# Side-chain preferences of a minibinder on an OmpH family protein

A tryptophan, set among phenylalanines and methionines, marks the binding site on this OmpH family outer membrane protein from Bacteroidota. The site is mostly helical, bordered by a loop and by charged residues. Its partner here is a 72-residue minibinder. All structures and binding changes described are computational predictions, not observations.

Target sequence: MKKLIVLIALSIPFHLAAQTQKIGHADWVYIFSKMPEMKEIQSVLKTHEAQLTGQLETKKRDWDTKYKAFQSLPSTTPETIKKDKQDELAFLEENMRKFHVEAQQYLQKKESELMAPVFDKVGKAIEAVAKENGFAYIINPQVTGGGDVLLFADEQYNISNLVLRKMGITPVLTQPE

Starting binder: SLRRFIYFFVNREPTDAEVERLREEARRRGREIFPDEPDVVANLISRFELRGGQYAVSIAVYPASLAGIFGN

Co-folded model of the target and the binder:
Amino acid sequence: MKKLIVLIALSIPFHLAAQTQKIGHADWVYIFSKMPEMKEIQSVLKTHEAQLTGQLETKKRDWDTKYKAFQSLPSTTPETIKKDKQDELAFLEENMRKFHVEAQQYLQKKESELMAPVFDKVGKAIEAVAKENGFAYIINPQVTGGGDVLLFADEQYNISNLVLRKMGITPVLTQPE
Amino acid sequence: SLRRFIYFFVNREPTDAEVERLREEARRRGREIFPDEPDVVANLISRFELRGGQYAVSIAVYPASLAGIFGN
């Protein structure tokens, strides 16, 4: 009976100590800075942006040319001709406004489409690293708008480089920007 | 590059007031990105719901001289 009571007493403290939870942290800005996808996405968006802005600039030049021609009409110009030229300028302005709105919507949709899988990839990698390394929580220390919530975070629990390796990104420097 | 994208991370879906504060911070950072420009514009692009209920907010910054091309 005394030996059994001692064995039970020795097991109780062990079970209580085994409930310690690990808390890690990951830096999304740092992770993004090392992902080659970010450079590719920036290049795609820049190319589409340049194409759309170039078309808008061409439309603006066409309008400016026609406006200057309208301003140069002789004072003897028939009113029906002036009206026709004014209507042409108004149609060009409306077409430019519509194109501008559609171009902005296109670029927004394109950025969302390209970035959504990047956020999902990083989120999945964080979850996998957390599970593989026994972390109960992963904190983002770079949360905006809340002030400094974390006054200290031990670097040994920074999983950012493990997340990069999980995604196939080695500790070799990727080209930033 | 005509525009730069800045990503902010927040713990919940931002309100319109919180988005406006992020736009102002993005504009301040945009002045550092485009130091030779007299003024910078910041526009909300997208909100992304992340795993675990956090959000990423995408804000584009560009020189004010390009506002007639991109926007407002």

Each trial alters the incumbent, the best design so far, and is judged against it. Changes are always in the binder.

## The strands and their flanking loops

The first trial, V10P/G71S, is predicted to be a large regression from the incumbent. Binder V10, in the first strand, only grazes target V143 and T144, while the backbone of G71, in the tail, hydrogen-bonds to target H100. The variant cannot be placed reliably. Proline may disrupt the strand, or serine may restrict the tail.

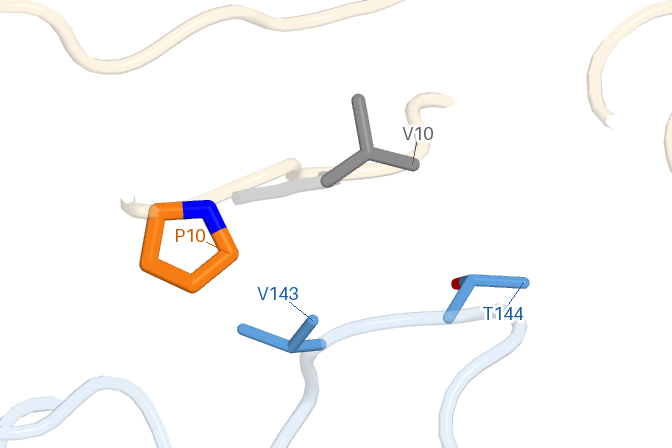
V10P overlaid on the earlier pose beside target V143 and T144, with the old side chain gray, the new one orange and target residues blue. Only one of the repeated predictions is pictured each time, with dashes for its possible hydrogen bonds; the description keeps to bonds found in a majority of the models.

Grafting S46F/G68A onto the incumbent greatly loosens its modelled grip. Binder S46, in the second strand, hydrogen-bonds to target E111 and S112, and tail residue G68 brushes target L56, K60 and H100. No dependable pose emerges, plausibly because phenylalanine brings bulk and no hydroxyl to a polar spot.

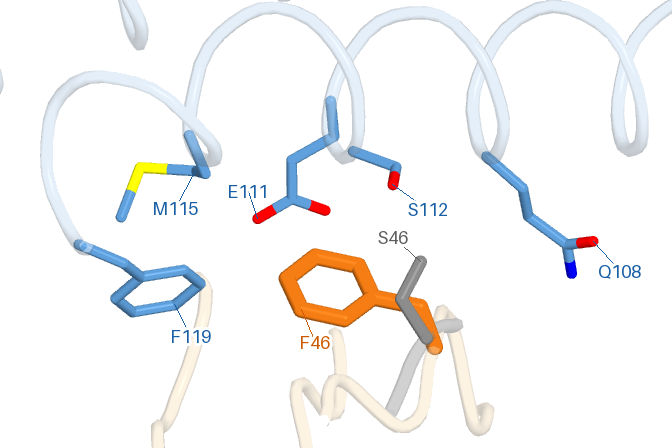
S46F with target Q108, E111, S112, M115 and F119.

Bearing F8M/R51N, the binder is expected to bind far less strongly. Its F8 rests on target T144, and its loop residue R51 forms salt bridges with target D120 and E127, despite the like charge of target K124 nearby. Short, neutral asparagine cannot make those bridges, which may be why the variant's placement is uncertain.

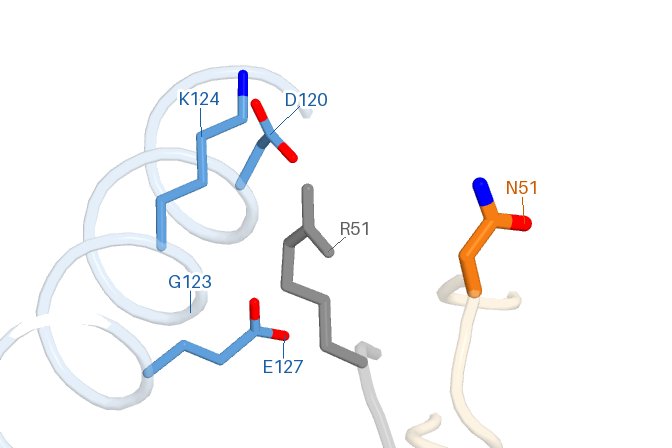
R51N overlaid on the earlier pose, with target D120, G123, K124 and E127.

With Q54H/A56W, the computed verdict is severe impairment. In the binder's third strand, Q54 skims target N140 and V143, while A56 sits against target F119. The model finds no convincing complex; tryptophan probably needs more room than alanine leaves.

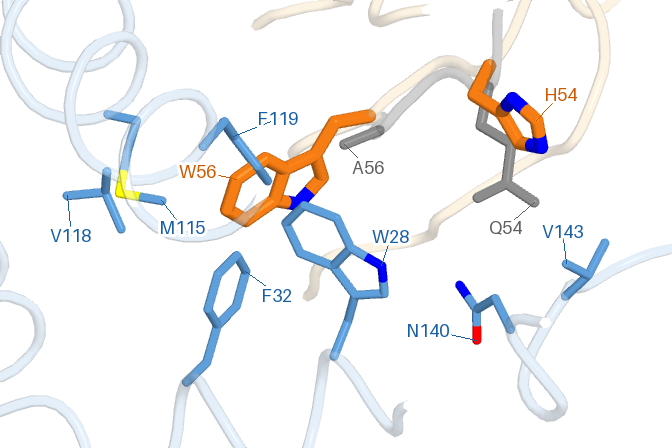
A56W and Q54H overlaid on the earlier pose, near target W28, F32, F119, N140 and V143.

Predicted affinity falls steeply after F8Y/F9S. Binder F8 lies against target T144, and F9 nestles among target W28, V29, F32 and F119 while pairing its backbone with T144. The variant has no trustworthy pose. Stripping the ring from that hydrophobic cluster is the likelier cause, though the added hydroxyl at position 8 may contribute.

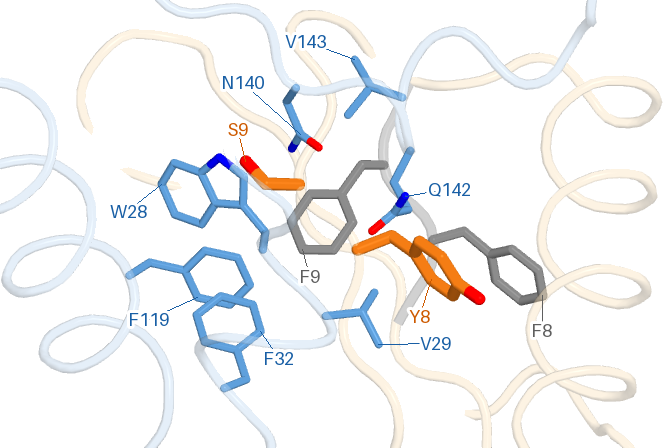
F9S and F8Y, near target W28, V29, F32, F119 and V143.

## Around target E111 and the charged rim

Y7W/I45H is a predicted regression from the incumbent. Binder Y7 lies against target F32, M115 and F119 and hydrogen-bonds to E111; binder I45 leans on target Q108 and E111, with a backbone bond to Q108. The resulting pose is unreliable, perhaps because the indole is too broad or histidine too polar.

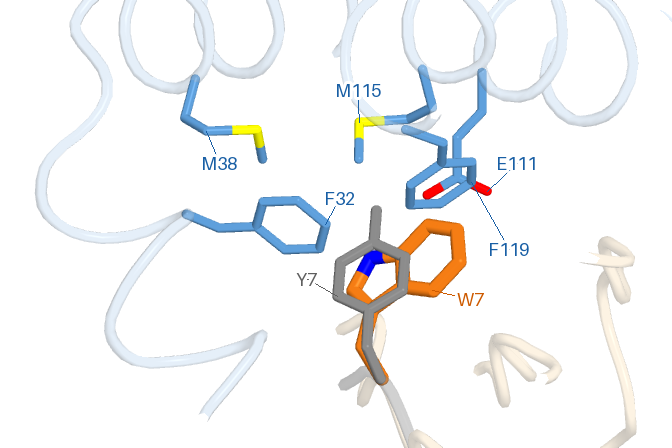
Y7W with target F32, M38, E111, M115 and F119.

Adding F5W/S58Q sharply weakens the computed hold on the target. Binder F5, in the first strand, covers target L45 and E111, and S58, in the third, hydrogen-bonds to that same glutamate. Both replacements are larger, so crowding could explain the lack of a credible pose.

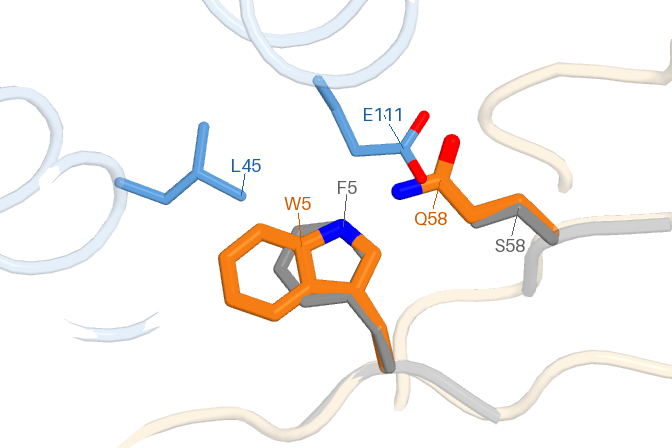
F5W and S58Q overlaid on the earlier pose, with target L45 and E111.

Carrying L50Q/S58M, the binder is predicted to bind much more weakly, again without a settled position. Glutamine puts a polar amide where binder L50 meets target W28 and F119, and methionine removes the hydroxyl that binder S58 offers target E111. Either loss could be responsible.

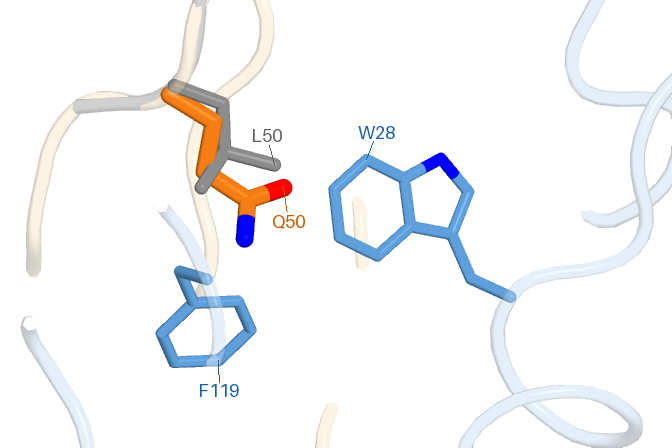
L50Q overlaid on the earlier pose, with target W28 and F119.

If R3K/R51H is introduced, the model's verdict is heavy impairment. Binder R3, near the N-terminus, forms a salt bridge with target E49, as R51 does with target D120 and E127. No firm pose remains. Lysine keeps its charge whereas histidine is short and mostly neutral, so suspicion falls again on position 51.

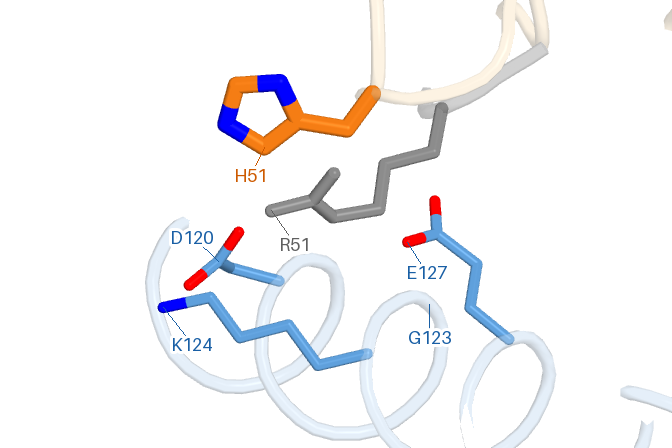
R51H overlaid on the earlier pose, with target D120, G123, K124 and E127.

## The second strand against the target helix

Following F48Y/F70E, predicted affinity is roughly maintained, and the starting design remains the incumbent. Binder F48 lies along target S112, M115, A116 and F119; tyrosine keeps S112 and F119 and adds a hydrogen bond to E111. In the binder's tail, glutamate gives up the contacts F70 makes with target E49, T53 and Q104, although binder R3 gains a bond to Q104. A gain and a loss may be cancelling.

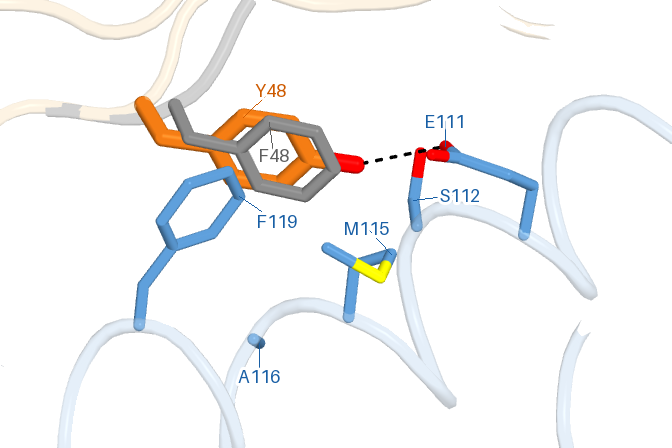
F48Y with target E111, S112, M115, A116 and F119.

F8N/F48L is computed to be a step back. Binder N8 loses steady contact with target T144, and L48 retains only target F119. The binder shifts, gaining hydrogen bonds from its N-terminus to target E49 and Q104 but losing the backbone pairing of its F9 with target T144. The smaller side chains appear to seat the sheet less well.

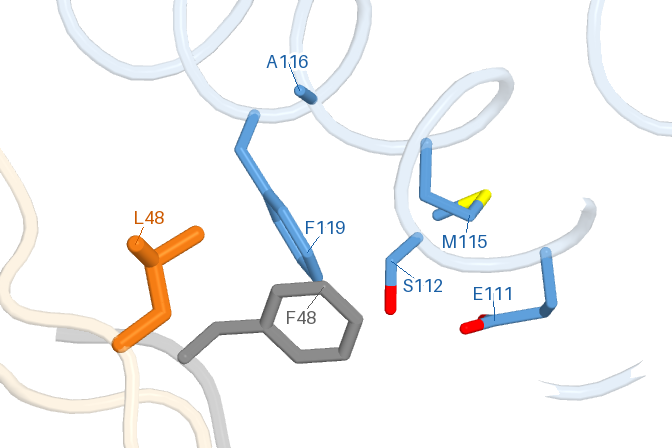
F48L with target E111, S112, M115, A116 and F119.

Grafting V41G/F48Y onto the incumbent improves its predicted grip, and both changes are carried forward. Binder Y48 touches target A116 and F119 and hydrogen-bonds to the A116 backbone, while position 41 has no steady target contact as valine or glycine. Binder F9 loses target F119 and S46 loses its bond to target S112, but R51 escapes the like charge of target K124. A ring with a hydroxyl plausibly suits this partly polar surface, though glycine could act indirectly and neither change is tested alone.

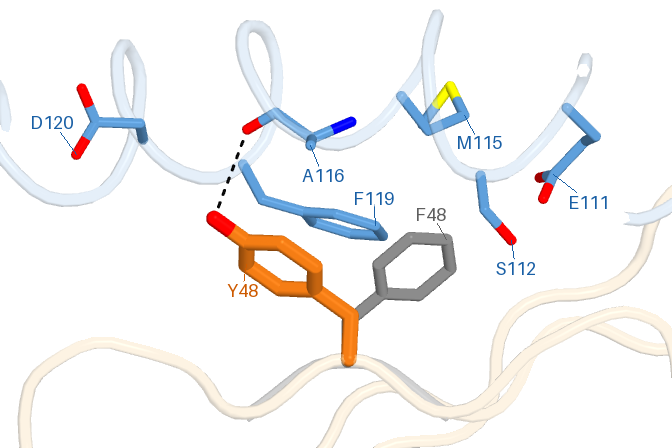
F48Y with target E111, S112, M115, A116, F119 and D120.

## The first strand, chain ends and neighbouring contacts

Bearing R3F/Y7F, the binder is predicted to bind far more strongly, and this variant becomes the incumbent. Binder position 3 trades its salt bridge with target E49 for a ring laid against target L45, K46 and E49, plus a backbone bond to Q42. Binder F7 gives up the hydrogen bond to target E111, keeps F32, M115 and F119, and reaches M38. Binder S1 now bonds to target E49, and F5 meets target Q42. Broader nonpolar burial seems to outweigh the lost polar contacts, but the credit cannot be divided between the changes.

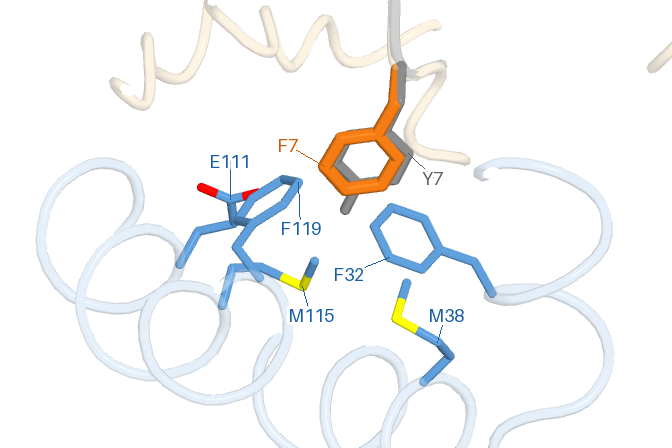
Y7F with target F32, M38, E111, M115 and F119.

For F3E/F70Y, the computed verdict is impairment. Binder Y70 touches target E49 and L107, just as F70 does in the incumbent. Binder E3, however, has no steady contact, and the bonds from the S1 backbone to target E49 and from S46 to target E111 disappear. Loss of the ring, perhaps with repulsion from E49, is the more apparent explanation.

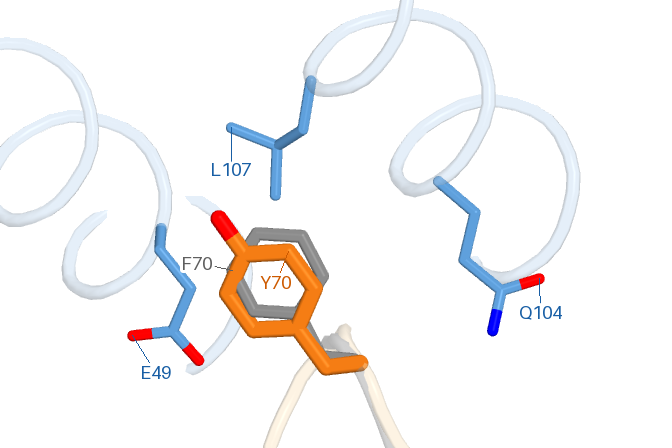
F70Y with target E49, Q104 and L107.

Modelled affinity drops markedly with F9V/F70L. Binder V9 still touches target W28, but exchanges the backbone pairing with T144 for contact and a backbone bond with N140. Binder L70 loses target E49 and L107. The pose shifts, drawing binder F3 off target Q42 and L45, which suggests that one or both rings help hold it in place.

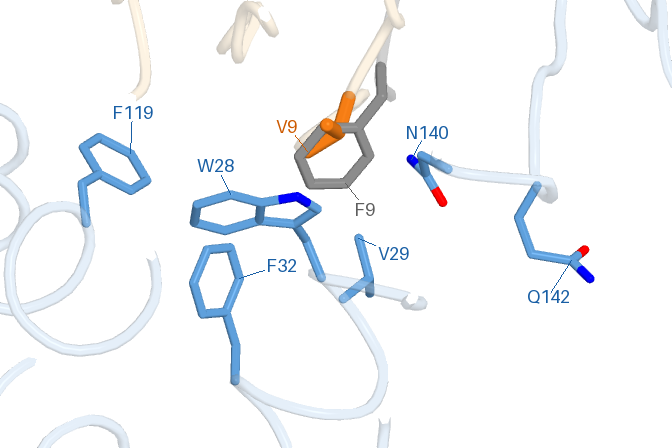
F9V with target W28, V29, F32, F119, N140 and Q142.

S46R/Q54K registers as a large predicted regression. Binder S46 hydrogen-bonds to target E111, and Q54 lightly contacts target N140 and V143. Although arginine could in principle pair with the glutamate, no reliable pose results. As with phenylalanine earlier, position 46 may lack the space.

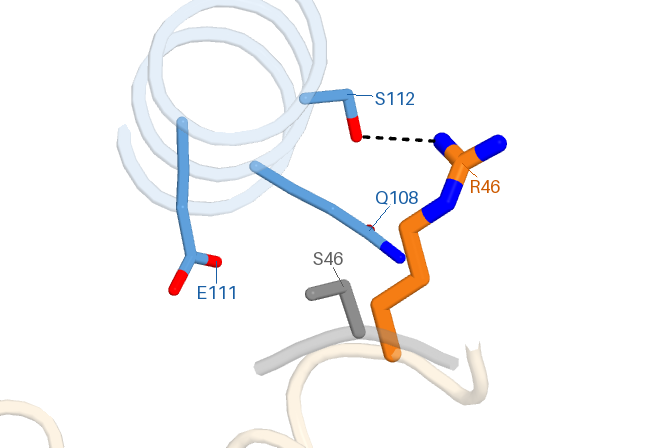
S46R with target Q108, E111 and S112.

Introducing F9A/N11M loosens the expected grip. Binder A9 preserves the backbone pairing with target T144 but leaves W28 for V143, which M11, in the following loop, contacts more fully than asparagine does. Binder F7 also slips off target F32 and F119. The new contacts seemingly fail to replace the lost aromatic ones.

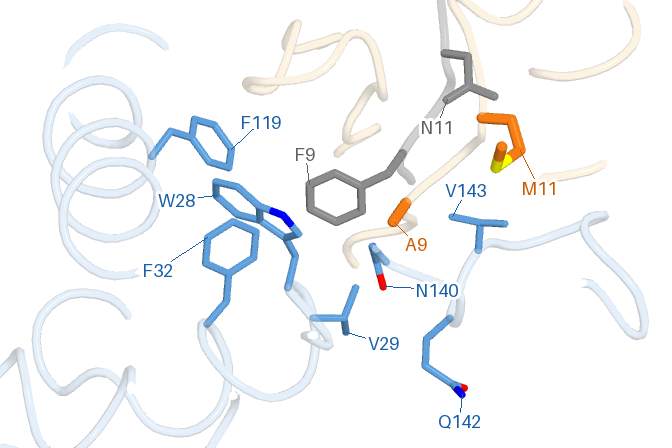
F9A and N11M, near target W28, V29, F32, F119 and V143.

## What the target asks of a binder

The best design overall carries R3F/Y7F/V41G/F48Y. It is predicted to bind far better than the start, with a confidently modelled interface.

Final binder: SLFRFIFFFVNREPTDAEVERLREEARRRGREIFPDEPDVGANLISRYELRGGQYAVSIAVYPASLAGIFGN

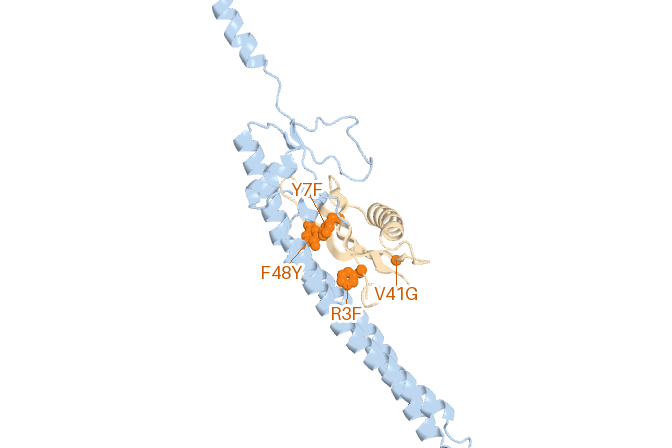
The final complex, with the target pale blue, the binder pale orange and side chains that differ from the start as orange spheres.

Because every trial pairs changes, preferences at single positions remain inferences. The predictions favor phenylalanines along the binder's N-terminus and first strand: F3 and F5 over target L45, F7 among target F32, M38, M115 and F119, and F8 and F9 against target T144 and W28 respectively, with the backbone pairing to T144 intact. Binder L50 and the small A56 complete the cover of target F119.

Target E111 appears best served by hydroxyls, from the compact binder S46 and S58 and, in the final model, Y48. At the margins, the predictions favor binder R51 opposite target E127, and an aromatic at binder position 70 against target E49 and L107.

They disfavor bulk at binder positions 46, 56 and 58, tryptophan at 5 or 7, proline at 10, an acid at 3, a polar residue at 50, and the loss of the ring at 9 or 48.